Interviewer: The target is a YdhG-like domain-containing protein: MAAGQPPSTSSRNQRAAFDILPLVKKSKSGKGSSPLKRKGPPKTVGEYLRRVSEPARSRLNKMRAVIRSLVPRQATETISYGMPAFKHNGIMVWFAAFSDHCSLFPTASIIAKFKSQLKGFSTSKGTIHFPLDKPLPIPLIKRIVKARVTQLQKRRP

The starting design is a 63-residue minibinder: MTLEDYEAKLREMRRHFENFLEVMRRSYGAGSLKFKRFKRNAEREHADRLRRLGERAEREINA

Predicted complex (target, then binder):
């Protein structure tokens, strides 16, 4: 006699409608079995951005321009931990694209200062997430970047 | 730089490194090939930054 059925647990069937690579767009086709020993991490911010798909690329370019307008003129762009960054006497901020958001990494101490103003955003210790389906909060981003720049100026002598 | 400055910079560098590992662990998935590649590259960069800071500290602290 066949007796017990194993208990069933609901399984989550979650389909990502579209998978945008967070840091580096692998390829638009994204599915080859190709064994491409490829390019490794991007070496420049321009290269990074060319690998990001829309709408994240345009948003990241807007964030880049805002940050550029606020950092010292001597600040340069670089890639650090595989992500775009501005540096001047150390890394000032990172910014990056992920599958469903863009992020600013202004450091944990800056995020703590802006806790109340960040109430509507997903955050971690050093990271702020800006969903791709909402407009970038440019005035808030400006305040955060200004605070980081001031913090770094105070560390100099 | 002083020894205290050096130690503070070490703590900050470790904090940033650990933050990015956690961010990418969540984003890529802990067992994923993407995360393993990220982690390997991040470890190299962290080690390089530690080496550079240590060389600077040796010159400036050890006179």
């Amino acid at each position: 006699m066949a007796a017990g059925q194993p208990p069933s647990t609901s399984s989550r069937n979650q389909r990502a409608a579209f998978d945008i690579l967070p840091l580096v767009k692998k390829s638009k086709s994204g599915k080859g079995s190709s064994p491409l020993k490829r390019k490794g991490p991007p070496k420049t911010v321009g290269e990074y951005l060319r690998r990001v798909s829309e709408p994240a690329r345009s948003r990241l370019n807007k964030m880049r321009a805002v940050i550029r307008s606020l950092v010292p003129r001597q600040a340069t762009e670089t890639i650090s931990y595989g992500m775009p960054a501005f540096k001047h006497n150390g890394i000032m901020v990172w910014f990056a694209a992920f599958s469903d958001h863009c992020s600013l990494f202004p450091t944990a101490s800056i995020i703590a200062k802006f806790k109340s103003q960040l109430k509507g955003f997903s955050t971690s210790k050093g990271t702020i997430h800006f969903p791709l389906d909402k407009p970038l909060p440019i005035p808030l981003i400006k305040r955060i970047v200004k605070a980081r720049v001031t913090q770094l100026q105070k560390r100099r002598p | 730089m002083t020894l205290e400055d050096y130690e503070a910079k070490l703590r900050e560098m470790r904090r940033h490194f650990e933050n990015f590992l956690e961010v990418m662990r969540r984003s890529y998935g802990a067992g994923s090939l993407k995360f393993k590649r990220f982690k390997r590259n991040a470890e190299r960069e962290h080690a390089d930054r530690l080496r550079r800071l240590g060389e600077r500290a040796e010159r400036e602290i050890n006179a």

How does it sit?

Designer: It lays two helices against the target. On the first, H16, F17, F20, V23, M24 and S27 cover a largely aromatic patch formed by target Y81, M83, W94, F98 and F105, while binder E12 makes a salt bridge with target R155. On the second, F38, A42 and E45 gather around target Y81, and binder E45 and R49 hydrogen-bond to target S80. All structures and binding effects here are computed estimates, untested by experiment.

Interviewer: Each step mutates the best binder so far, the template. Is A42→L + R49→F expected to enhance or reduce affinity?

Designer: It is expected to reduce it greatly. Binder A42 rests against target Y81, and binder R49 hydrogen-bonds to target S80. The variant has no reliable placement. Leucine may crowd the tyrosine, and phenylalanine cannot supply the hydrogen bond, but their effects aren't separated.

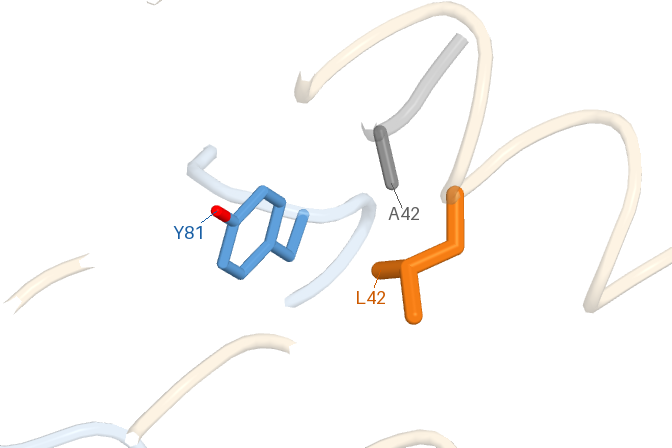
Binder A42→L beside target Y81, with the old side chain gray, the new one orange and target residues blue. Each close-up shows one of several predicted models, with close polar atoms joined by dashes; only those that persist from model to model count as bonds in the text.

Interviewer: What is the expected binding outcome of K34→I?

Designer: Probably much diminished binding. Binder K34, on the second helix, only grazes target D19, yet with isoleucine no dependable complex emerges. Lost charge attraction may contribute, though so slight a contact hardly explains the drop.

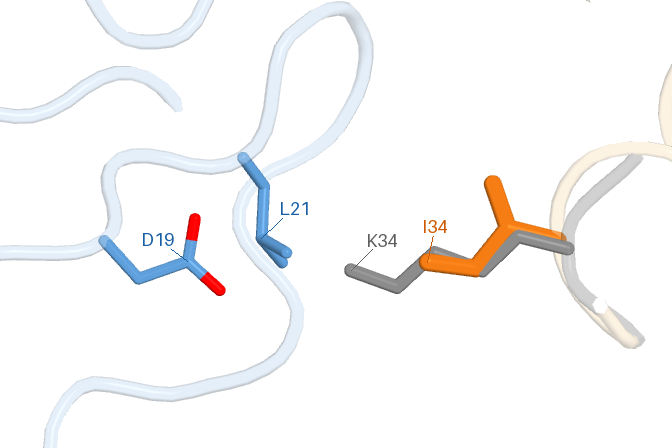
K34→I, overlaid on the template's pose, near target D19 and L21.

Interviewer: How would you categorise E45→F: enhancing, reducing or neutral?

Designer: Strongly affinity-reducing, by prediction. The glutamate lies against target S80 and Y81, hydrogen-bonding to the serine and to the tyrosine's backbone. Phenylalanine can make neither bond, which may be why the binder's position becomes uncertain.

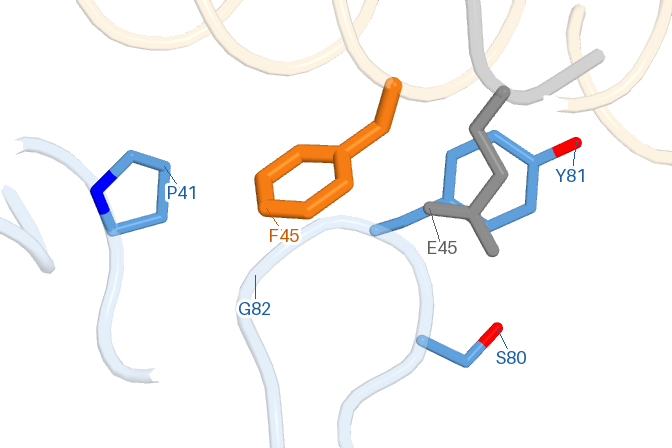
E45→F among target P41, S80, Y81 and G82.

Interviewer: Your verdict on N19→E + H46→Y?

Designer: Predicted to be detrimental. Binder N19 brushes target F105 and the S124 to T127 loop, whereas glutamate keeps no lasting contact. Binder position 46 skims target Y81 with either side chain. The binder shifts and its E12 loses the salt bridge to target R155, a possible source of the cost.

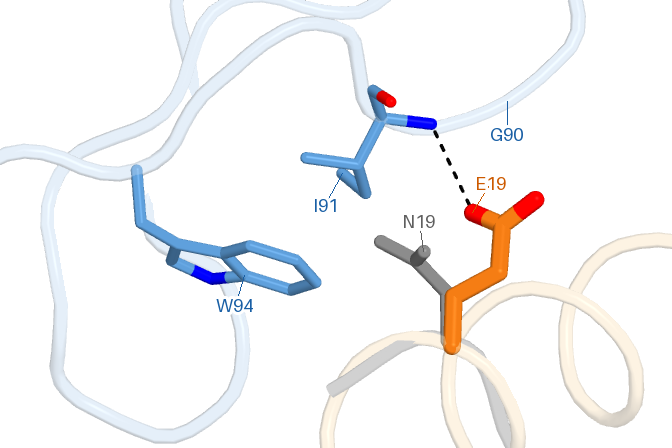
N19→E near target G90, I91 and W94, with the old binder overlaid on the new pose.

Interviewer: True or false: with F20→W + R49→K, predicted binding differs from the template's.

Designer: True, it is predicted to bind less well. Binder F20 nestles among target Y81, M83, W94 and F105, and binder R49 bonds to target S80. The variant can't be placed with confidence. Tryptophan may be too bulky, or lysine a poorer partner for the serine.

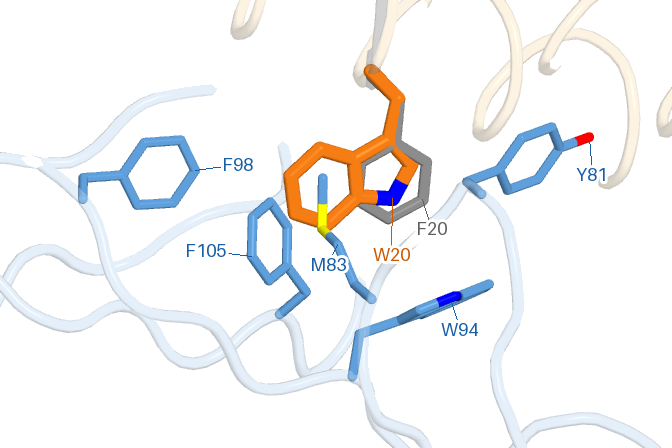
F20→W, overlaid on the template's pose, among target Y81, M83, W94, F98 and F105.

Interviewer: Should E12→R + M24→L raise or lower affinity?

Designer: It is expected to lower it sharply, leaving no trustworthy pose. Arginine puts a positive charge where binder E12 pairs with the positive target R155. Branched leucine replaces a flexible methionine lying against target M83 and F98. Repulsion, poor fit or both could be responsible.

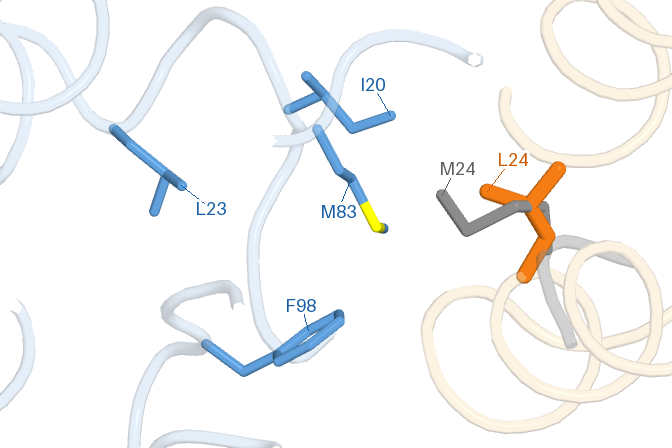
M24→L near target I20, L23, M83 and F98.

Interviewer: What outcome is expected from N19→E alone?

Designer: Probably far weaker binding. The asparagine's light touch on the target's S124 to T127 loop gives way to an unresolved complex, suggesting that a negative charge suits this spot poorly. The loss is smaller with H46→Y alongside, so that mutation may partly compensate.

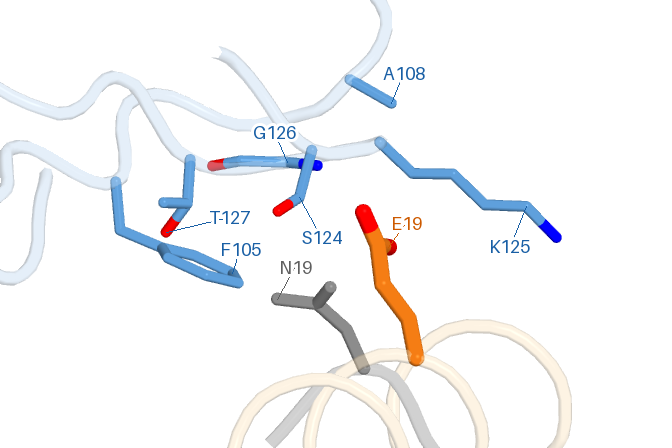
N19→E beside target F105, A108 and S124 to T127.

Interviewer: Which category does F20→Y fall into?

Designer: Strongly affinity-reducing in the modelling, with no convincing placement. Tyrosine adds only a hydroxyl to the ring enclosed by target Y81, M83, W94 and F105. Burying that polar group without a partner is plausibly costly.

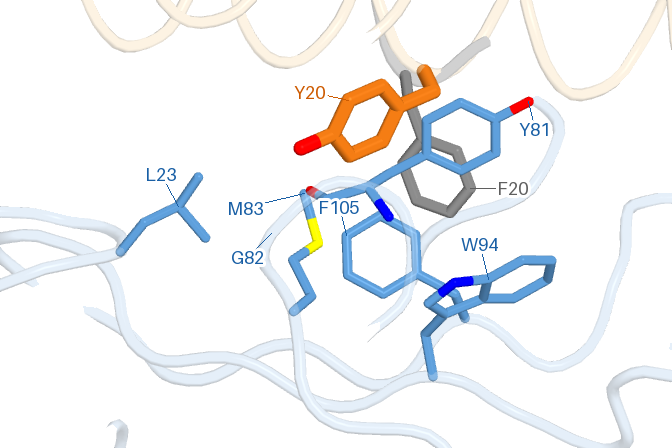
F20→Y, overlaid on the template's pose, with target Y81, M83, W94 and F105 nearby.

Interviewer: And the verdict on F20→H?

Designer: Predicted to be very detrimental. Histidine is smaller and more polar than phenylalanine, and the binder finds no settled position. It probably fills the same hydrophobic hollow poorly and pays more to shed its water.

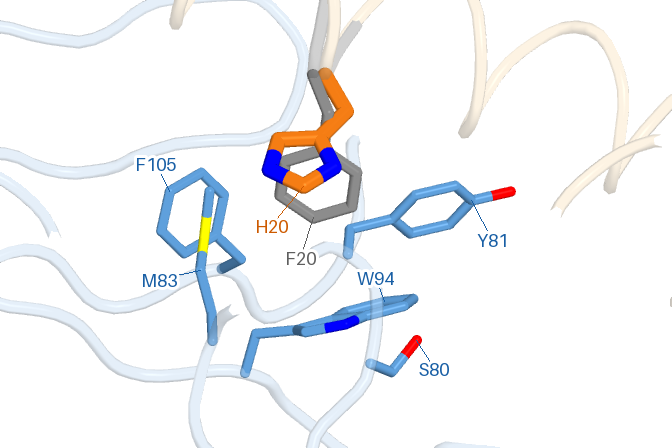
F20→H, overlaid on the template's pose, among target S80, Y81, M83, W94 and F105.

Interviewer: True or false: E12→D + E45→M leaves predicted binding unchanged.

Designer: False; it is predicted to bind far less well, and its pose is uncertain. Aspartate keeps the charge but may fall short of target R155. Methionine gives up the glutamate's hydrogen bonds to target S80 and the Y81 backbone. Either could matter. The starting design is still the template.

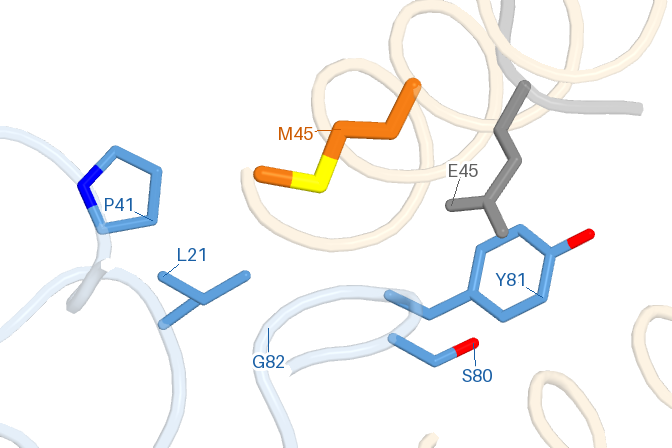
E45→M near target L21, P41, S80, Y81 and G82.

Interviewer: Is A8→R + H16→Y expected to enhance or reduce affinity?

Designer: It is expected to enhance it greatly, and this becomes the template. Binder H16 touches target W94; in a shifted pose, tyrosine also reaches target F105 and T107 and hydrogen-bonds to R148. A longer ring with a polar tip seems suited to this mixed surface. Binder A8 has no persistent contact, while arginine lies against target R155 despite their like charges. Neither mutation can take sole credit.

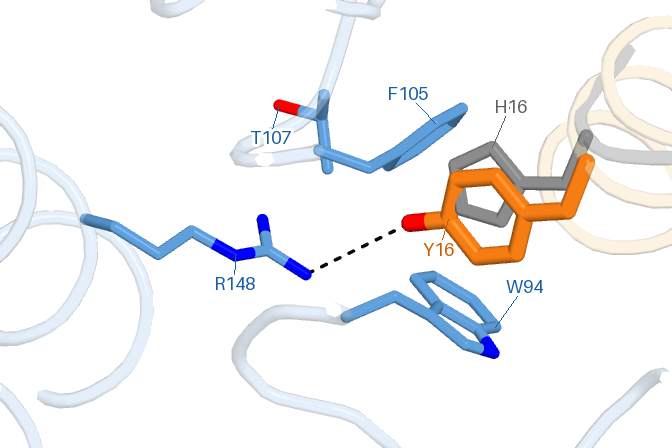
H16→Y with target W94, F105, T107 and R148.

Interviewer: What is the expected outcome of M24→F?

Designer: Probably improved binding, so it is carried forward. Both side chains meet target M83 and F98, but a rigid aromatic ring may fit them more snugly. The gain comes even though the binder moves and its F38 loosens from target Y81.

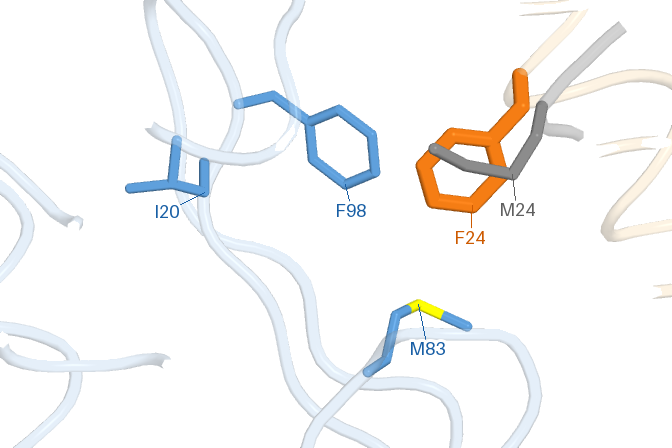
M24→F beside target I20, M83 and F98.

Interviewer: How do you categorise F20→M + A30→P?

Designer: Affinity-reducing, by prediction. The pose shifts, though methionine keeps the phenylalanine's neighbours, target Y81, M83, W94 and F105. Position 30, in the binder's connecting loop, has no stable contact either way. Losing the ring or constraining the loop with proline could account for it.

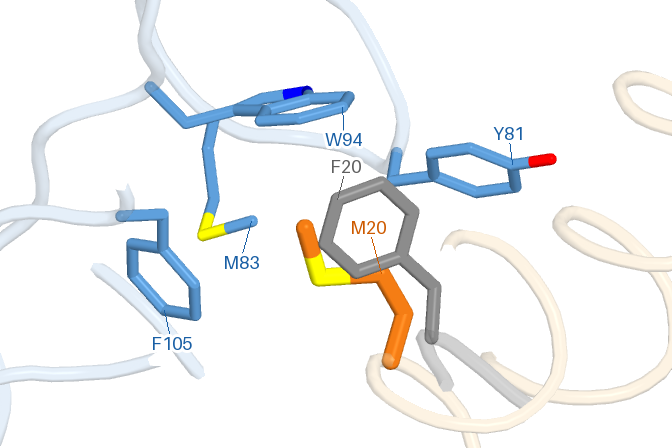
F20→M among target Y81, M83, W94 and F105.

Interviewer: Your verdict on S27→Y + G31→W?

Designer: Predicted to be highly detrimental. Tyrosine keeps the serine's contact with target F98, adds target H101, and hydrogen-bonds to the side chain and backbone of target S99. Binder position 31 holds no contact before or after. However, the binder moves, and its R56 loses a hydrogen bond that the template makes to the backbone of target P157. Local gains need not improve the whole interface.

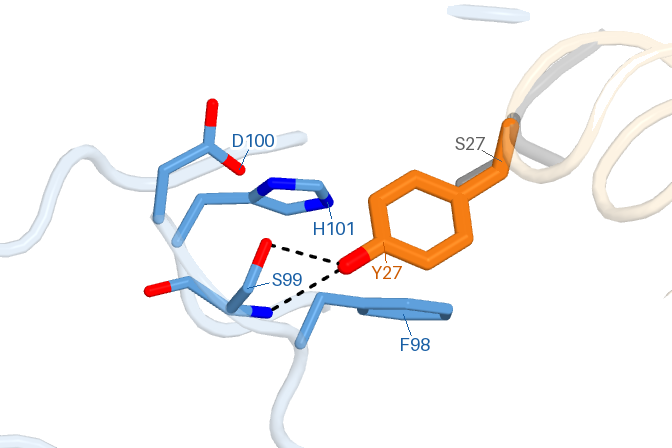
S27→Y near target F98, S99, D100 and H101, with the old binder overlaid on the new pose.

Interviewer: True or false: G31→L alters predicted binding.

Designer: True, it is predicted to bind much less well. Neither residue engages the target steadily, but the pose changes. Binder N19 gains contact and a backbone hydrogen bond with target G126, while binder V23 and S27 leave target F98 and binder R56 releases target P157. Glycine may permit a turn that larger residues resist, which would also fit the previous step.

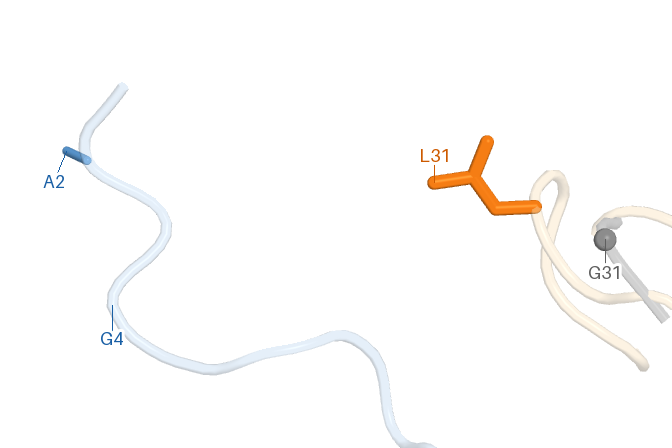
G31→L with target A2 and G4.

Interviewer: Would A30→M enhance or reduce affinity?

Designer: It is expected to reduce it. Neither alanine nor methionine keeps hold of the target from this loop position. The binder shifts, but the contacts don't explain the loss.

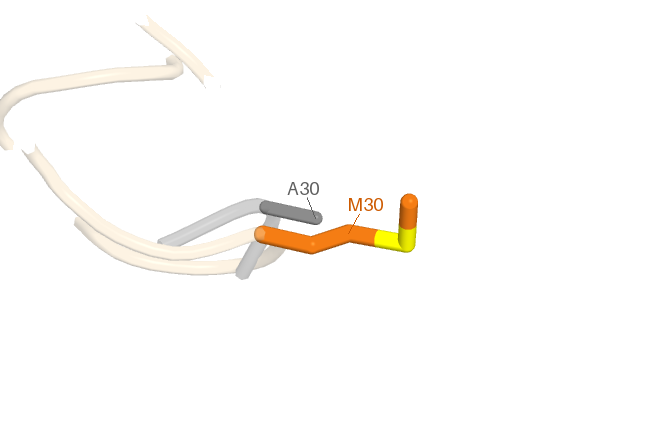
A30→M, with the old binder overlaid on the new pose and no target residue close enough to draw.

Interviewer: What binding outcome is expected for M13→E + F38→W?

Designer: Probably stronger binding, and this is the new template. Binder F38 only skims target Y81, whereas tryptophan, with its ring NH, hydrogen-bonds to that residue's backbone. Binder position 13 goes from no regular contact to grazing the same tyrosine. As the pose adjusts, binder H46 and R49 settle against target Y81, with H46 also hydrogen-bonding to it. That fuller enclosure may explain the gain, which belongs to the pair.

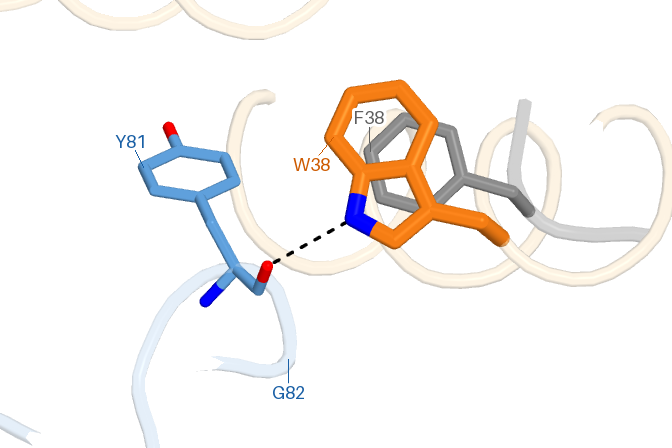
F38→W beside target Y81 and G82.

Interviewer: Categorise F24→M + K39→R: enhancing, reducing or neutral?

Designer: About affinity-neutral in the prediction, so the template stays. The pose shifts, but methionine still meets target M83 and F98, and binder position 39 has no sustained contact either way. Phenylalanine's earlier advantage may depend on its surroundings, or arginine may offset its loss.

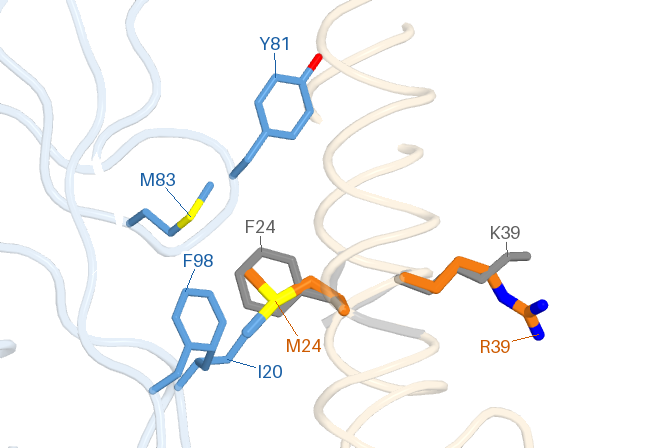
F24→M + K39→R, with target I20, Y81, M83 and F98.

Interviewer: Which design ranks best overall?

Designer: The one carrying A8→R + M13→E + H16→Y + M24→F + F38→W. It has a confidently modelled interface and is predicted to bind far better than the start. Its sequence is: MTLEDYERKLREERRYFENFLEVFRRSYGAGSLKFKRWKRNAEREHADRLRRLGERAEREINA

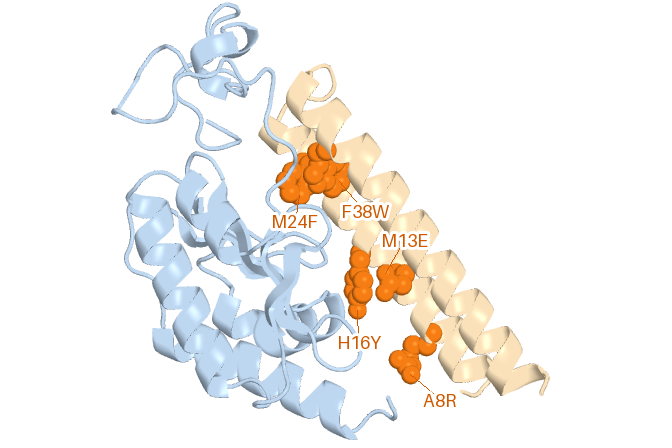
The whole final complex, with the target pale blue, the binder pale orange and side chains that differ from the start as orange spheres.

Interviewer: So what does this target want from a binder?

Designer: The predictions favor an aromatic face on the binder's first helix: F17 against target Y81, F20 in the hydrophobic hollow, and phenylalanine or perhaps methionine at 24, which joins V23 and S27 over target F98. Binder Y16, introduced with R8, ends up on target W94 and T107. At the edges, they favor binder E12 paired with target R155 and a neutral N19, which in the final design hydrogen-bonds to target T127.

On the second helix, they favor surrounding target Y81 with a small A42, a long R49 and hydrogen-bonding side chains at W38, E45 and H46. They disfavor polar rings at binder position 20, a negative charge at 19, hydrophobic replacements for K34 or E45, and bulk at loop positions 30 and 31, even though those loop residues make no lasting contact with the target.